A glutamate projects from a strand of the target, a bacterial ubiquitin-like domain-containing protein, and across that strand lies a greasy patch shared with a helix. The starting nanobody met this site mainly through its CDR3 loop. All structures and binding effects here were computed, not measured.

Target: MPKINVTIIDATGNKEQEAALPDDAPISRIMEVLLPKMKMPLTGPDNEPLSYKFHHKASGRQLKDSQTLSEAGVKEGDVLRLHPEITAG

Starting nanobody: QVQLVESGGGLVQAEGSLRLSCLVSGDIESDATLGWYRQAPGKQREFVARIDAGGGTEYADSVRGRFTISKDNSKKTLYLQMGSLQPEDTAVYYCRLIGFLSYWGQGTQVTVSS

Predicted complex (target, then binder):
């Protein structure tokens, strides 16, 4: 299974996590595995549901959950930022 | 999350032996690979040895035959047995877990005097 090595940064930019992510799976499936392993909160301060998006540093784009990393143009060694968003519910 | 804590470093004379330990805590993937890396002053961190989940090992050419990597799953501990130590082995030694997420320990200093 082909994988891309990336550095994942939390929204504050203060914590970095090395990860090997599949390049042929939808980002939504990657998030299902990644978020629990990184212990990311799934609710905000007022118990609002949260979801996360990848922001791709090299391109400056927020990646779509339906894309694979390959389709999104993510390359070996790239930086992906996790951006929390409040889910409409 | 995973934490890695190295121990067993110290000062040893050339041709001596030393055993490093790395205690692994947290949720560890069943297919994770564990390894040792080292960084000498002024040099880049370099691979030393690794052991995969099935017990397969690999060594850097510079340590093959002198170092032995092993693990004890019941104690969640990775070991590096270092023999025939030379001054060139002087470095900070780091434990690493390689999986979907990868982690480093803080390192333990090994100093080999002539």
């Amino acid at each position: 299974m082909p994988k891309i090595n990336v550095t994942i940064i939390d929204a504050t930019g203060n914590k970095e996590q090395e990860a090997a992510l599949p390049d042929d799976a939808p980002i939504s499936r990657i998030m299902e595995v990644l978020l629990p392993k990184m212990k990311m909160p799934l609710t905000g301060p007022d118990n609002e549901p949260l979801s996360y998006k990848f922001h791709h540093k090299a391109s400056g784009r927020q990646l779509k959950d339906s894309q694979t990393l390959s389709e999104a143009g993510v390359k070996e060694g790239d930086v992906l930022r996790l951006h929390p968003e409040i889910t409409a519910g | 999350q995973v934490q890695l804590v190295e121990s067993g470093g110290g000062l040893v004379q050339a041709e001596g032996s030393l055993r490093l330990s790395c205690l692994v805590s947290g949720d560890i993937e069943s297919d994770a690979t564990l390894g040792w890396y080292r960084q000498a002053p002024g040099k880049q961190r370099e691979f030393v040895a690794r052991i995969d989940a099935g017990g397969g090992t690999e060594y850097a050419d510079s340590v093959r035959g002198r170092f032995t990597i092993s693990k004890d799953n019941s104690k969640k501990t990775l070991y590096l047995q270092m023999g025939s130590l030379q001054p060139e082995d002087t470095a900070v030694y780091y434990c690493r877990l390689i999986g979907f997420l990868s982690y480093w320990g803080q390192g333990t200093q090994v100093t080999v005097s002539s």

Numbering runs sequentially along each chain, without an antibody scheme.

## Mutant 1

G99I and L101W enlarged two CDR3 residues. Gly99 had grazed the target's Ala20, while Leu101 lay against its Gln17, Ala19, Lys37 and Met38. The predicted consequence was a large loss of binding. No reliable complex emerged, perhaps because one or both side chains were too bulky.

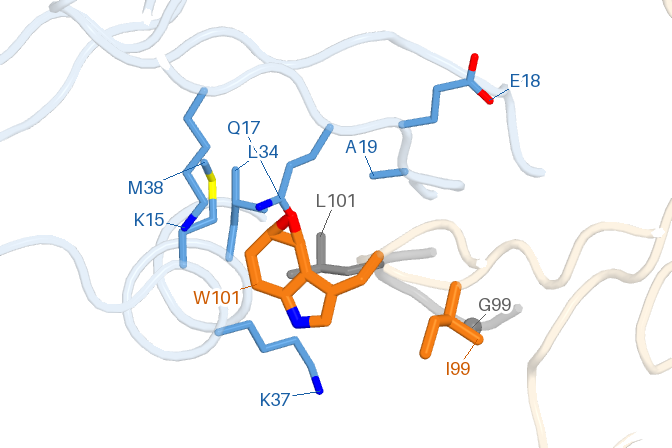
L101W and G99I near target Gln17, Ala19 and Lys37, with old side chains gray, new ones orange and target residues blue. Each close-up shows one of several predicted models, with close polar atoms joined by dashes; some don't hold up in repeat predictions, and the text doesn't count them.

## Mutant 2

L101N alone made that same leucine polar. Relative to the best design so far, the modelled interaction was far weaker, with no dependable pose. An amide probably cannot replace leucine's hydrophobic contact between the target's strand and helix.

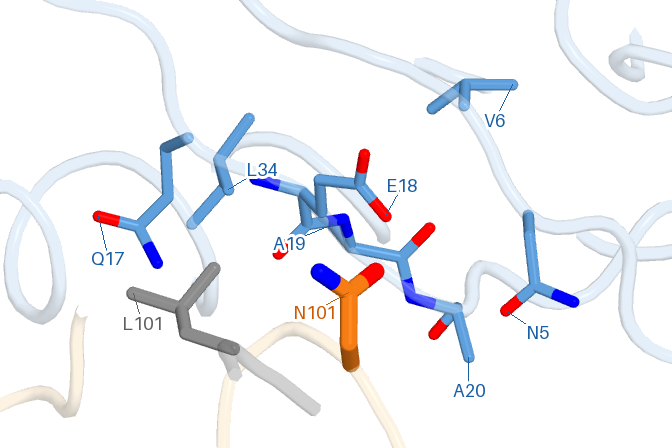
L101N beside target Gln17, Ala19 and Leu34.

## Mutant 3

I98E put an acid in CDR3, where Ile98 had no lasting contact with the target. Given this edit, the model expected improved binding, and it was carried forward. Glu98 made no stable contact either, so the contacts leave the gain unexplained.

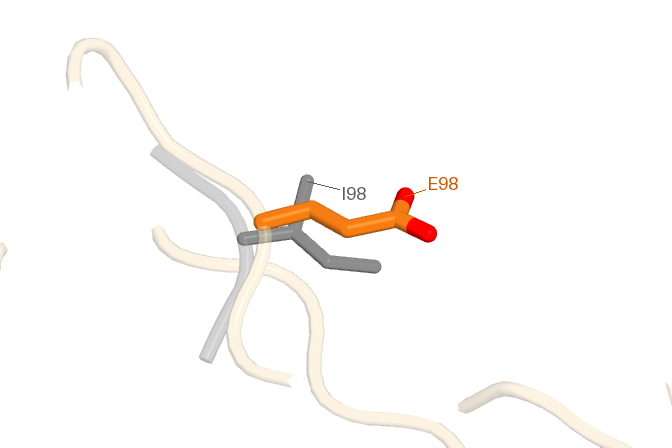
I98E, with no target residue close enough to draw.

## Mutant 4

E29W, L101M and S102H came together. Glu29, in CDR1, had formed a salt bridge with target Lys37, and Leu101 sat between strand and helix. Ser102 had hydrogen-bonded through its backbone to target Gln17 and Glu18. Predicted binding afterwards was much weaker. The complex became uncertain, and the three edits cannot be separated.

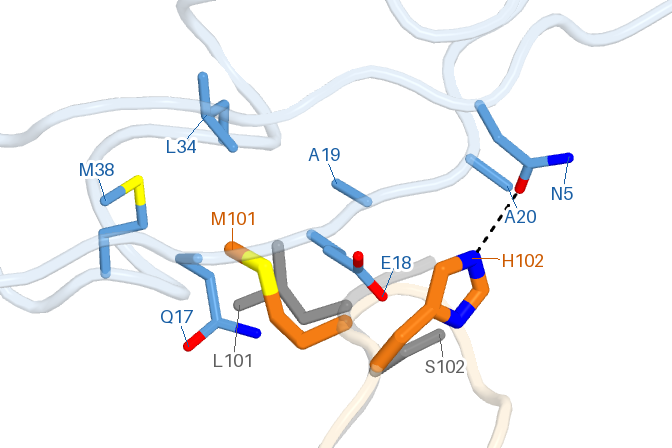
L101M and S102H near target Gln17, Glu18 and Met38.

## Mutant 5

E29D, S102P and Y103D changed the partner of target Lys37, the strand-pairing serine and a CDR3 tyrosine resting on target Gln17. The computed outcome was a large loss of binding, without a trustworthy pose. Proline lacks the backbone NH used in strand pairing, a plausible but untested cause.

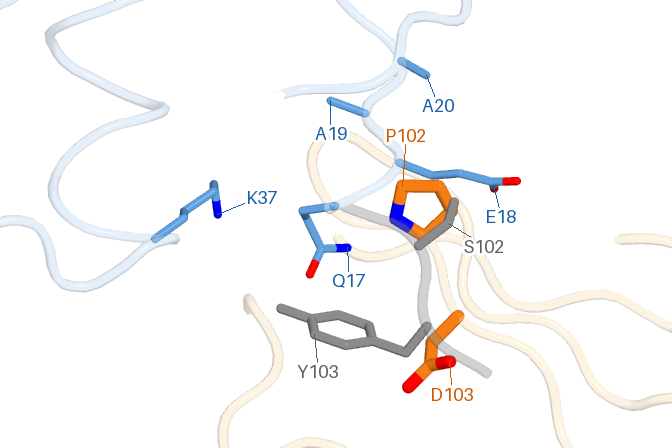
S102P and Y103D near target Gln17 and Glu18.

## Mutant 6

L101T and Y103L replaced two residues that both touched target Gln17. Predicted affinity went down sharply, and the model found no convincing placement. Threonine may be too short and polar for the leucine's spot, though the tyrosine's removal could also matter.

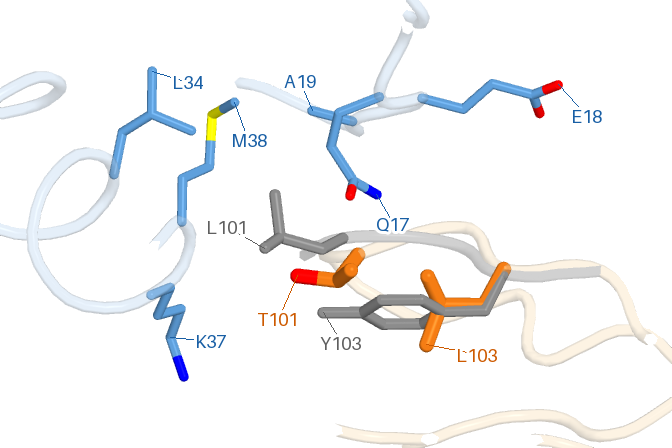
L101T and Y103L laid onto the earlier design's pose, near target Gln17 and Lys37.

## Mutant 7

L101F and Y103M swapped the same two neighbours of target Gln17 for hydrophobic residues. Modelled complex formation suffered badly, again with no settled arrangement. Hydrophobicity alone seemed insufficient at this pair of positions.

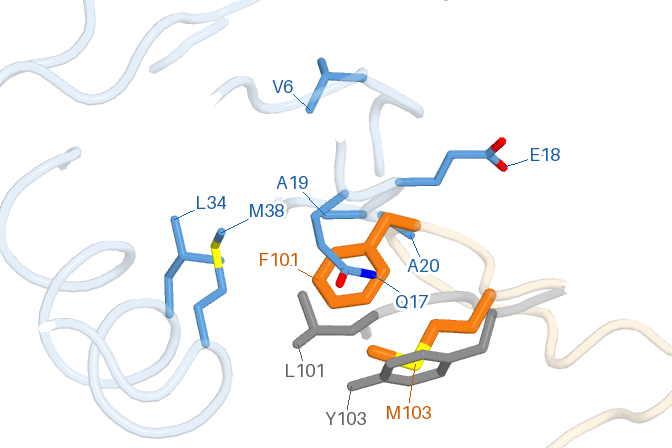
L101F and Y103M laid onto the earlier design's pose, near target Gln17 and Met38.

## Mutant 8

S102T added one methyl group to the serine whose backbone paired with target Glu18. Compared with the best design so far, the predicted interaction was far weaker, and the pose was unreliable. Threonine normally suits strands, so the likelier problem was limited room for its side chain.

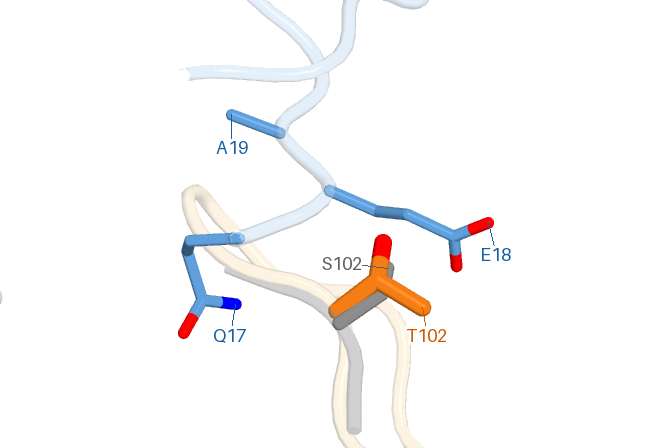
S102T beside target Gln17, Glu18 and Ala19.

## Mutant 9

L101I moved the branch point of the leucine touching target Gln17, Ala19, Lys37 and Met38. The model expected diminished binding. Ile101 kept all those contacts except Ala19, and the backbone hydrogen bond to target Ala20 passed from Phe100 to Gly99. The binder's Asp31 and Phe100 newly reached target Lys3 and Pro22, respectively. Even an isomer shifted the loop, suggesting that shape matters here.

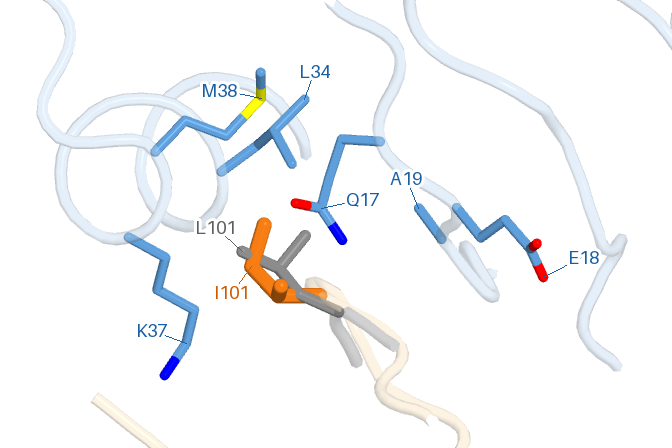
L101I among target Gln17, Ala19, Lys37 and Met38.

## Mutant 10

R96K, G99L and L101N altered the CDR3 arginine bridging to target Glu18, the glycine by target Ala20 and the leucine between strand and helix. Computed binding was much weaker, with no credible complex. L101N had done this alone, so little can be learned about the other two.

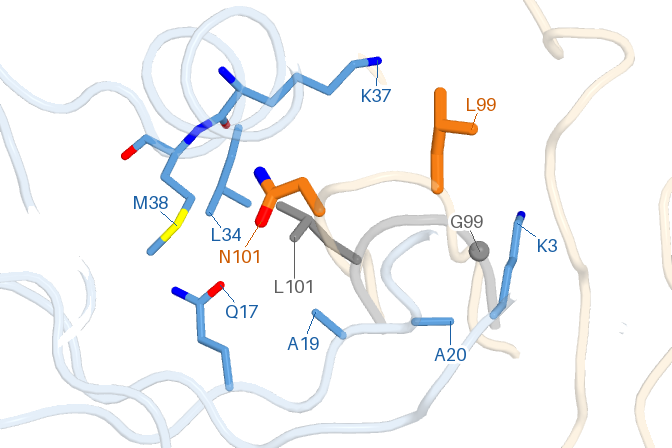
L101N and G99L near target Gln17, Ala20 and Lys37.

## Mutant 11

T33I, G99A and F100W were combined. Thr33, in CDR1, had no regular target contact, and Gly99 skimmed target Ala20. Phe100 hydrogen-bonded to Ala20's backbone and nestled against target Leu21, Val33, Leu34 and Lys37. The outcome was a predicted gain in binding, and all three edits were kept.

Trp100 retained that packing and added target Pro22 and Ile30, Ala99 took over the backbone bond, and Ile33 made no lasting contact. The larger ring plausibly filled the hydrophobic patch better, although no mutant isolated it.

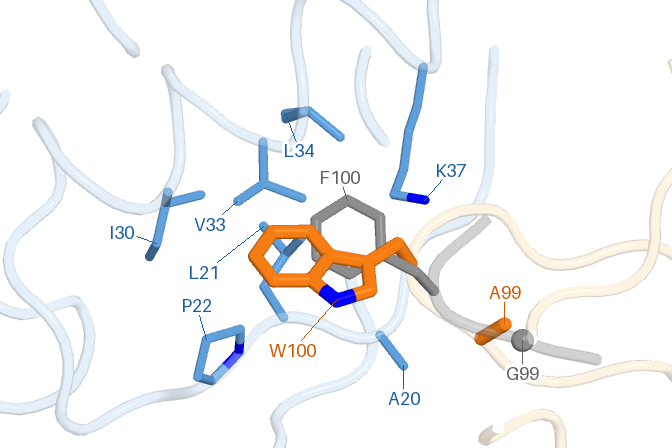
F100W and G99A with target Ala20, Leu21, Pro22, Ile30 and Val33.

## Mutant 12

E98Q and W100Y changed the glutamate, now brushing target Asn5 and Ala20, and the tryptophan in the patch. Predicted affinity went down. Gln98 hydrogen-bonded to Asn5 and leaned on Ala20, while Tyr100 touched the same residues as tryptophan. The contacts do not explain the drop; a smaller ring or the lost charge might.

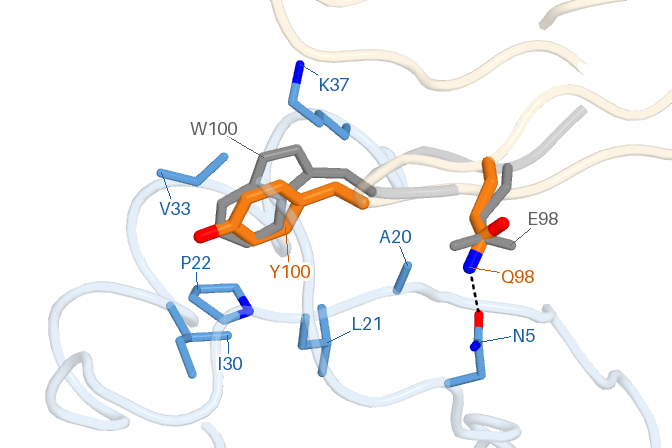
W100Y and E98Q near target Asn5, Leu21 and Val33.

## Mutant 13

I28V shortened a CDR1 residue with no persistent target contact. It made essentially no difference to modelled complex formation and was not kept. Val28 likewise stayed out of the interface.

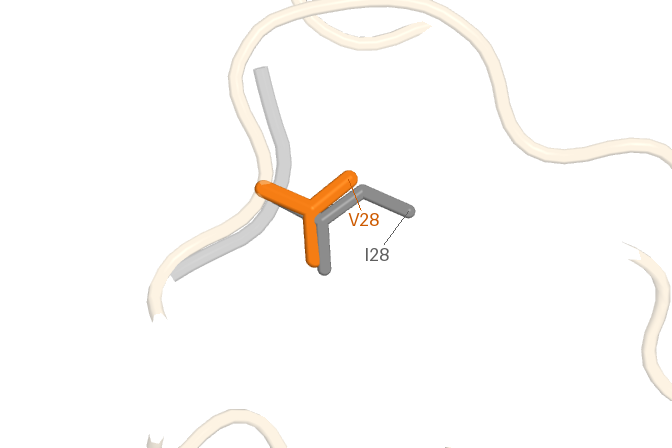
I28V, with no target residue close enough to draw.

## Mutant 14

G54Y changed a CDR2 glycine outside the interface, and Y103N replaced the tyrosine, by now only grazing target Gln17. The predicted interaction became stronger, and this became the best design so far. Neither new residue held a target contact. Elsewhere, Glu98 gained a hydrogen bond to target Asn5, and Glu29 lost its bridge to target Lys37. Any benefit was probably indirect.

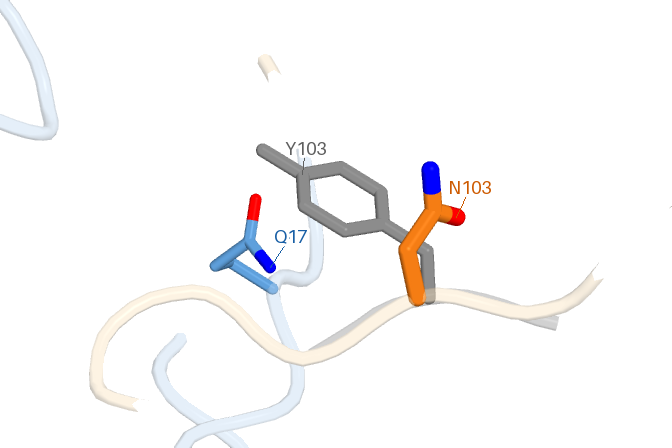
Y103N near target Gln17.

## Mutant 15

W100Y and S102N replaced the tryptophan in the patch and the serine lying along target Gln17 and Glu18. The model expected greatly diminished binding. Tyr100 kept the patch contacts, and Asn102 kept the strand pairing while also reaching target Asn5, Ala19 and Ala20. However, the binder's Glu98 and framework Trp104 lost hydrogen bonds to target Asn5 and Glu18, respectively. Asparagine may have crowded its neighbours, though tyrosine could share the blame.

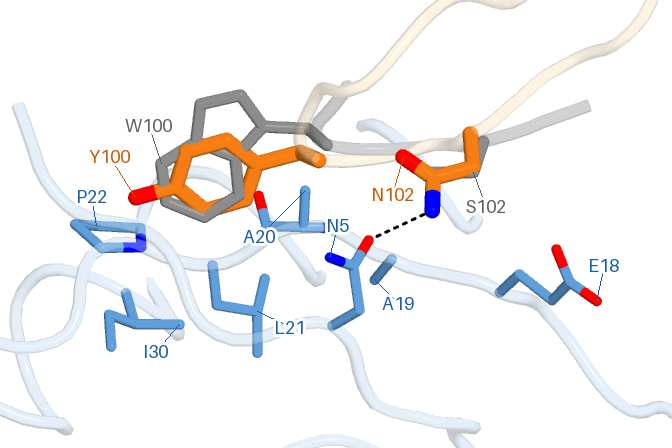
W100Y and S102N near target Asn5, Glu18, Ala20 and Leu21.

## Mutant 16

R96T replaced the arginine paired with target Glu18. Predicted binding was far weaker. Thr96 made no lasting target contact, presumably because a short, neutral side chain can neither reach nor balance that acid.

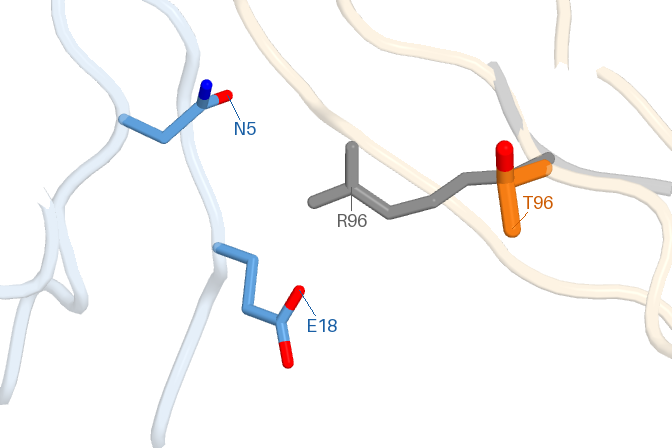
R96T near target Asn5 and Glu18.

## Mutant 17

A99T and L101I put beta-branched residues in place of the alanine bonded to target Ala20 and the leucine touching target Gln17 and Lys37. The computed outcome was a large loss of binding, with no reliable pose. L101I alone had cost less in an earlier design, hinting that threonine added to the strain.

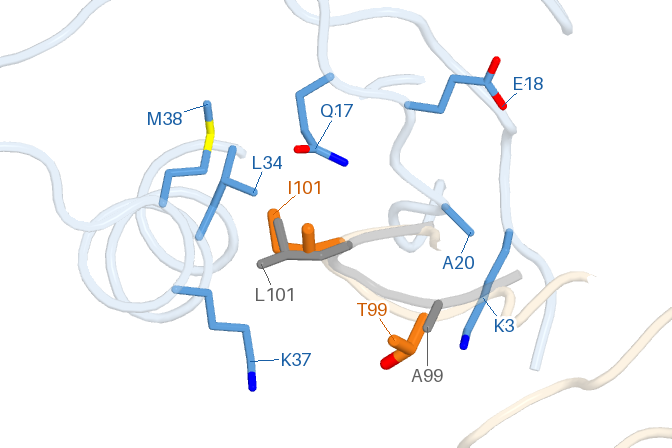
L101I and A99T near target Gln17, Ala20 and Lys37.

## Mutant 18

G56S added a side chain in CDR2, where the glycine had no consistent target contact. Predicted affinity stayed about the same, and the edit was dropped. Ser56 also lay away from the interface.

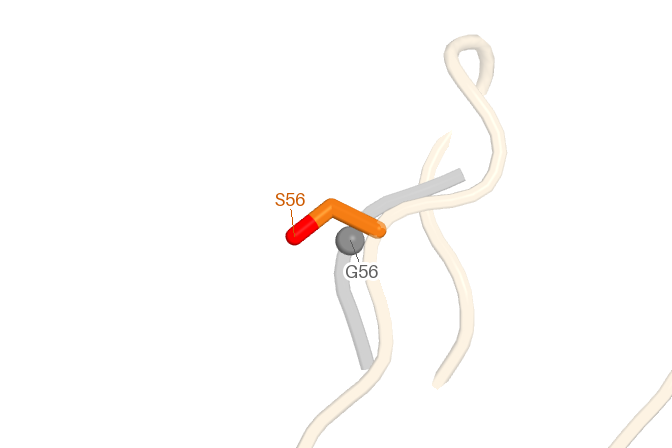
G56S, with no target residue close enough to draw.

## What the target wants

The best design overall was mutant 14, carrying T33I, G54Y, I98E, G99A, F100W and Y103N. Its predicted binding was far better than the start's, with a confidently modelled interface.

Final nanobody: QVQLVESGGGLVQAEGSLRLSCLVSGDIESDAILGWYRQAPGKQREFVARIDAYGGTEYADSVRGRFTISKDNSKKTLYLQMGSLQPEDTAVYYCRLEAWLSNWGQGTQVTVSS

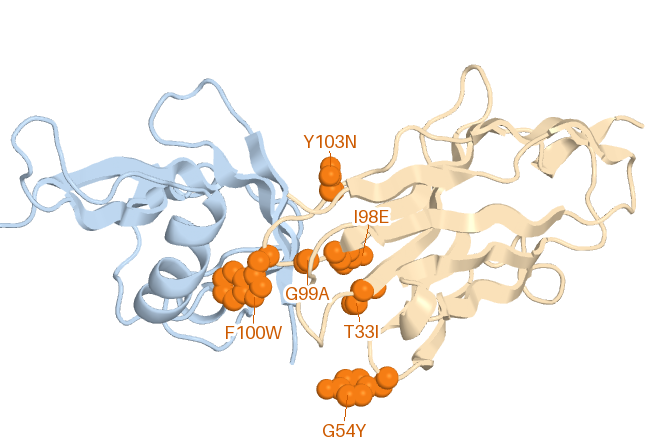
The final complex, target pale blue and binder pale orange, with side chains that differ from the start as orange spheres.

The predictions favor a CDR3 that pairs with the target's strand, Ala99 to target Ala20 and Ser102 to target Gln17 and Glu18. Both positions seem to need small side chains, although the evidence at 99 came only from combined edits. Between them, the model favors a large aromatic at 100, apparently tryptophan, for the patch from target Leu21 and Pro22 to the helix, and leucine at 101.

Around this core, the predictions favor Arg96 opposite target Glu18 and glutamate at 98 near target Asn5. The binder's Asp31 and Trp104 also met target Lys3 and Glu18, respectively, but were never varied. The changes to avoid, by these predictions, are removing the charge at 96, enlarging 102, going beyond alanine at 99 and replacing Leu101, even with its isomer.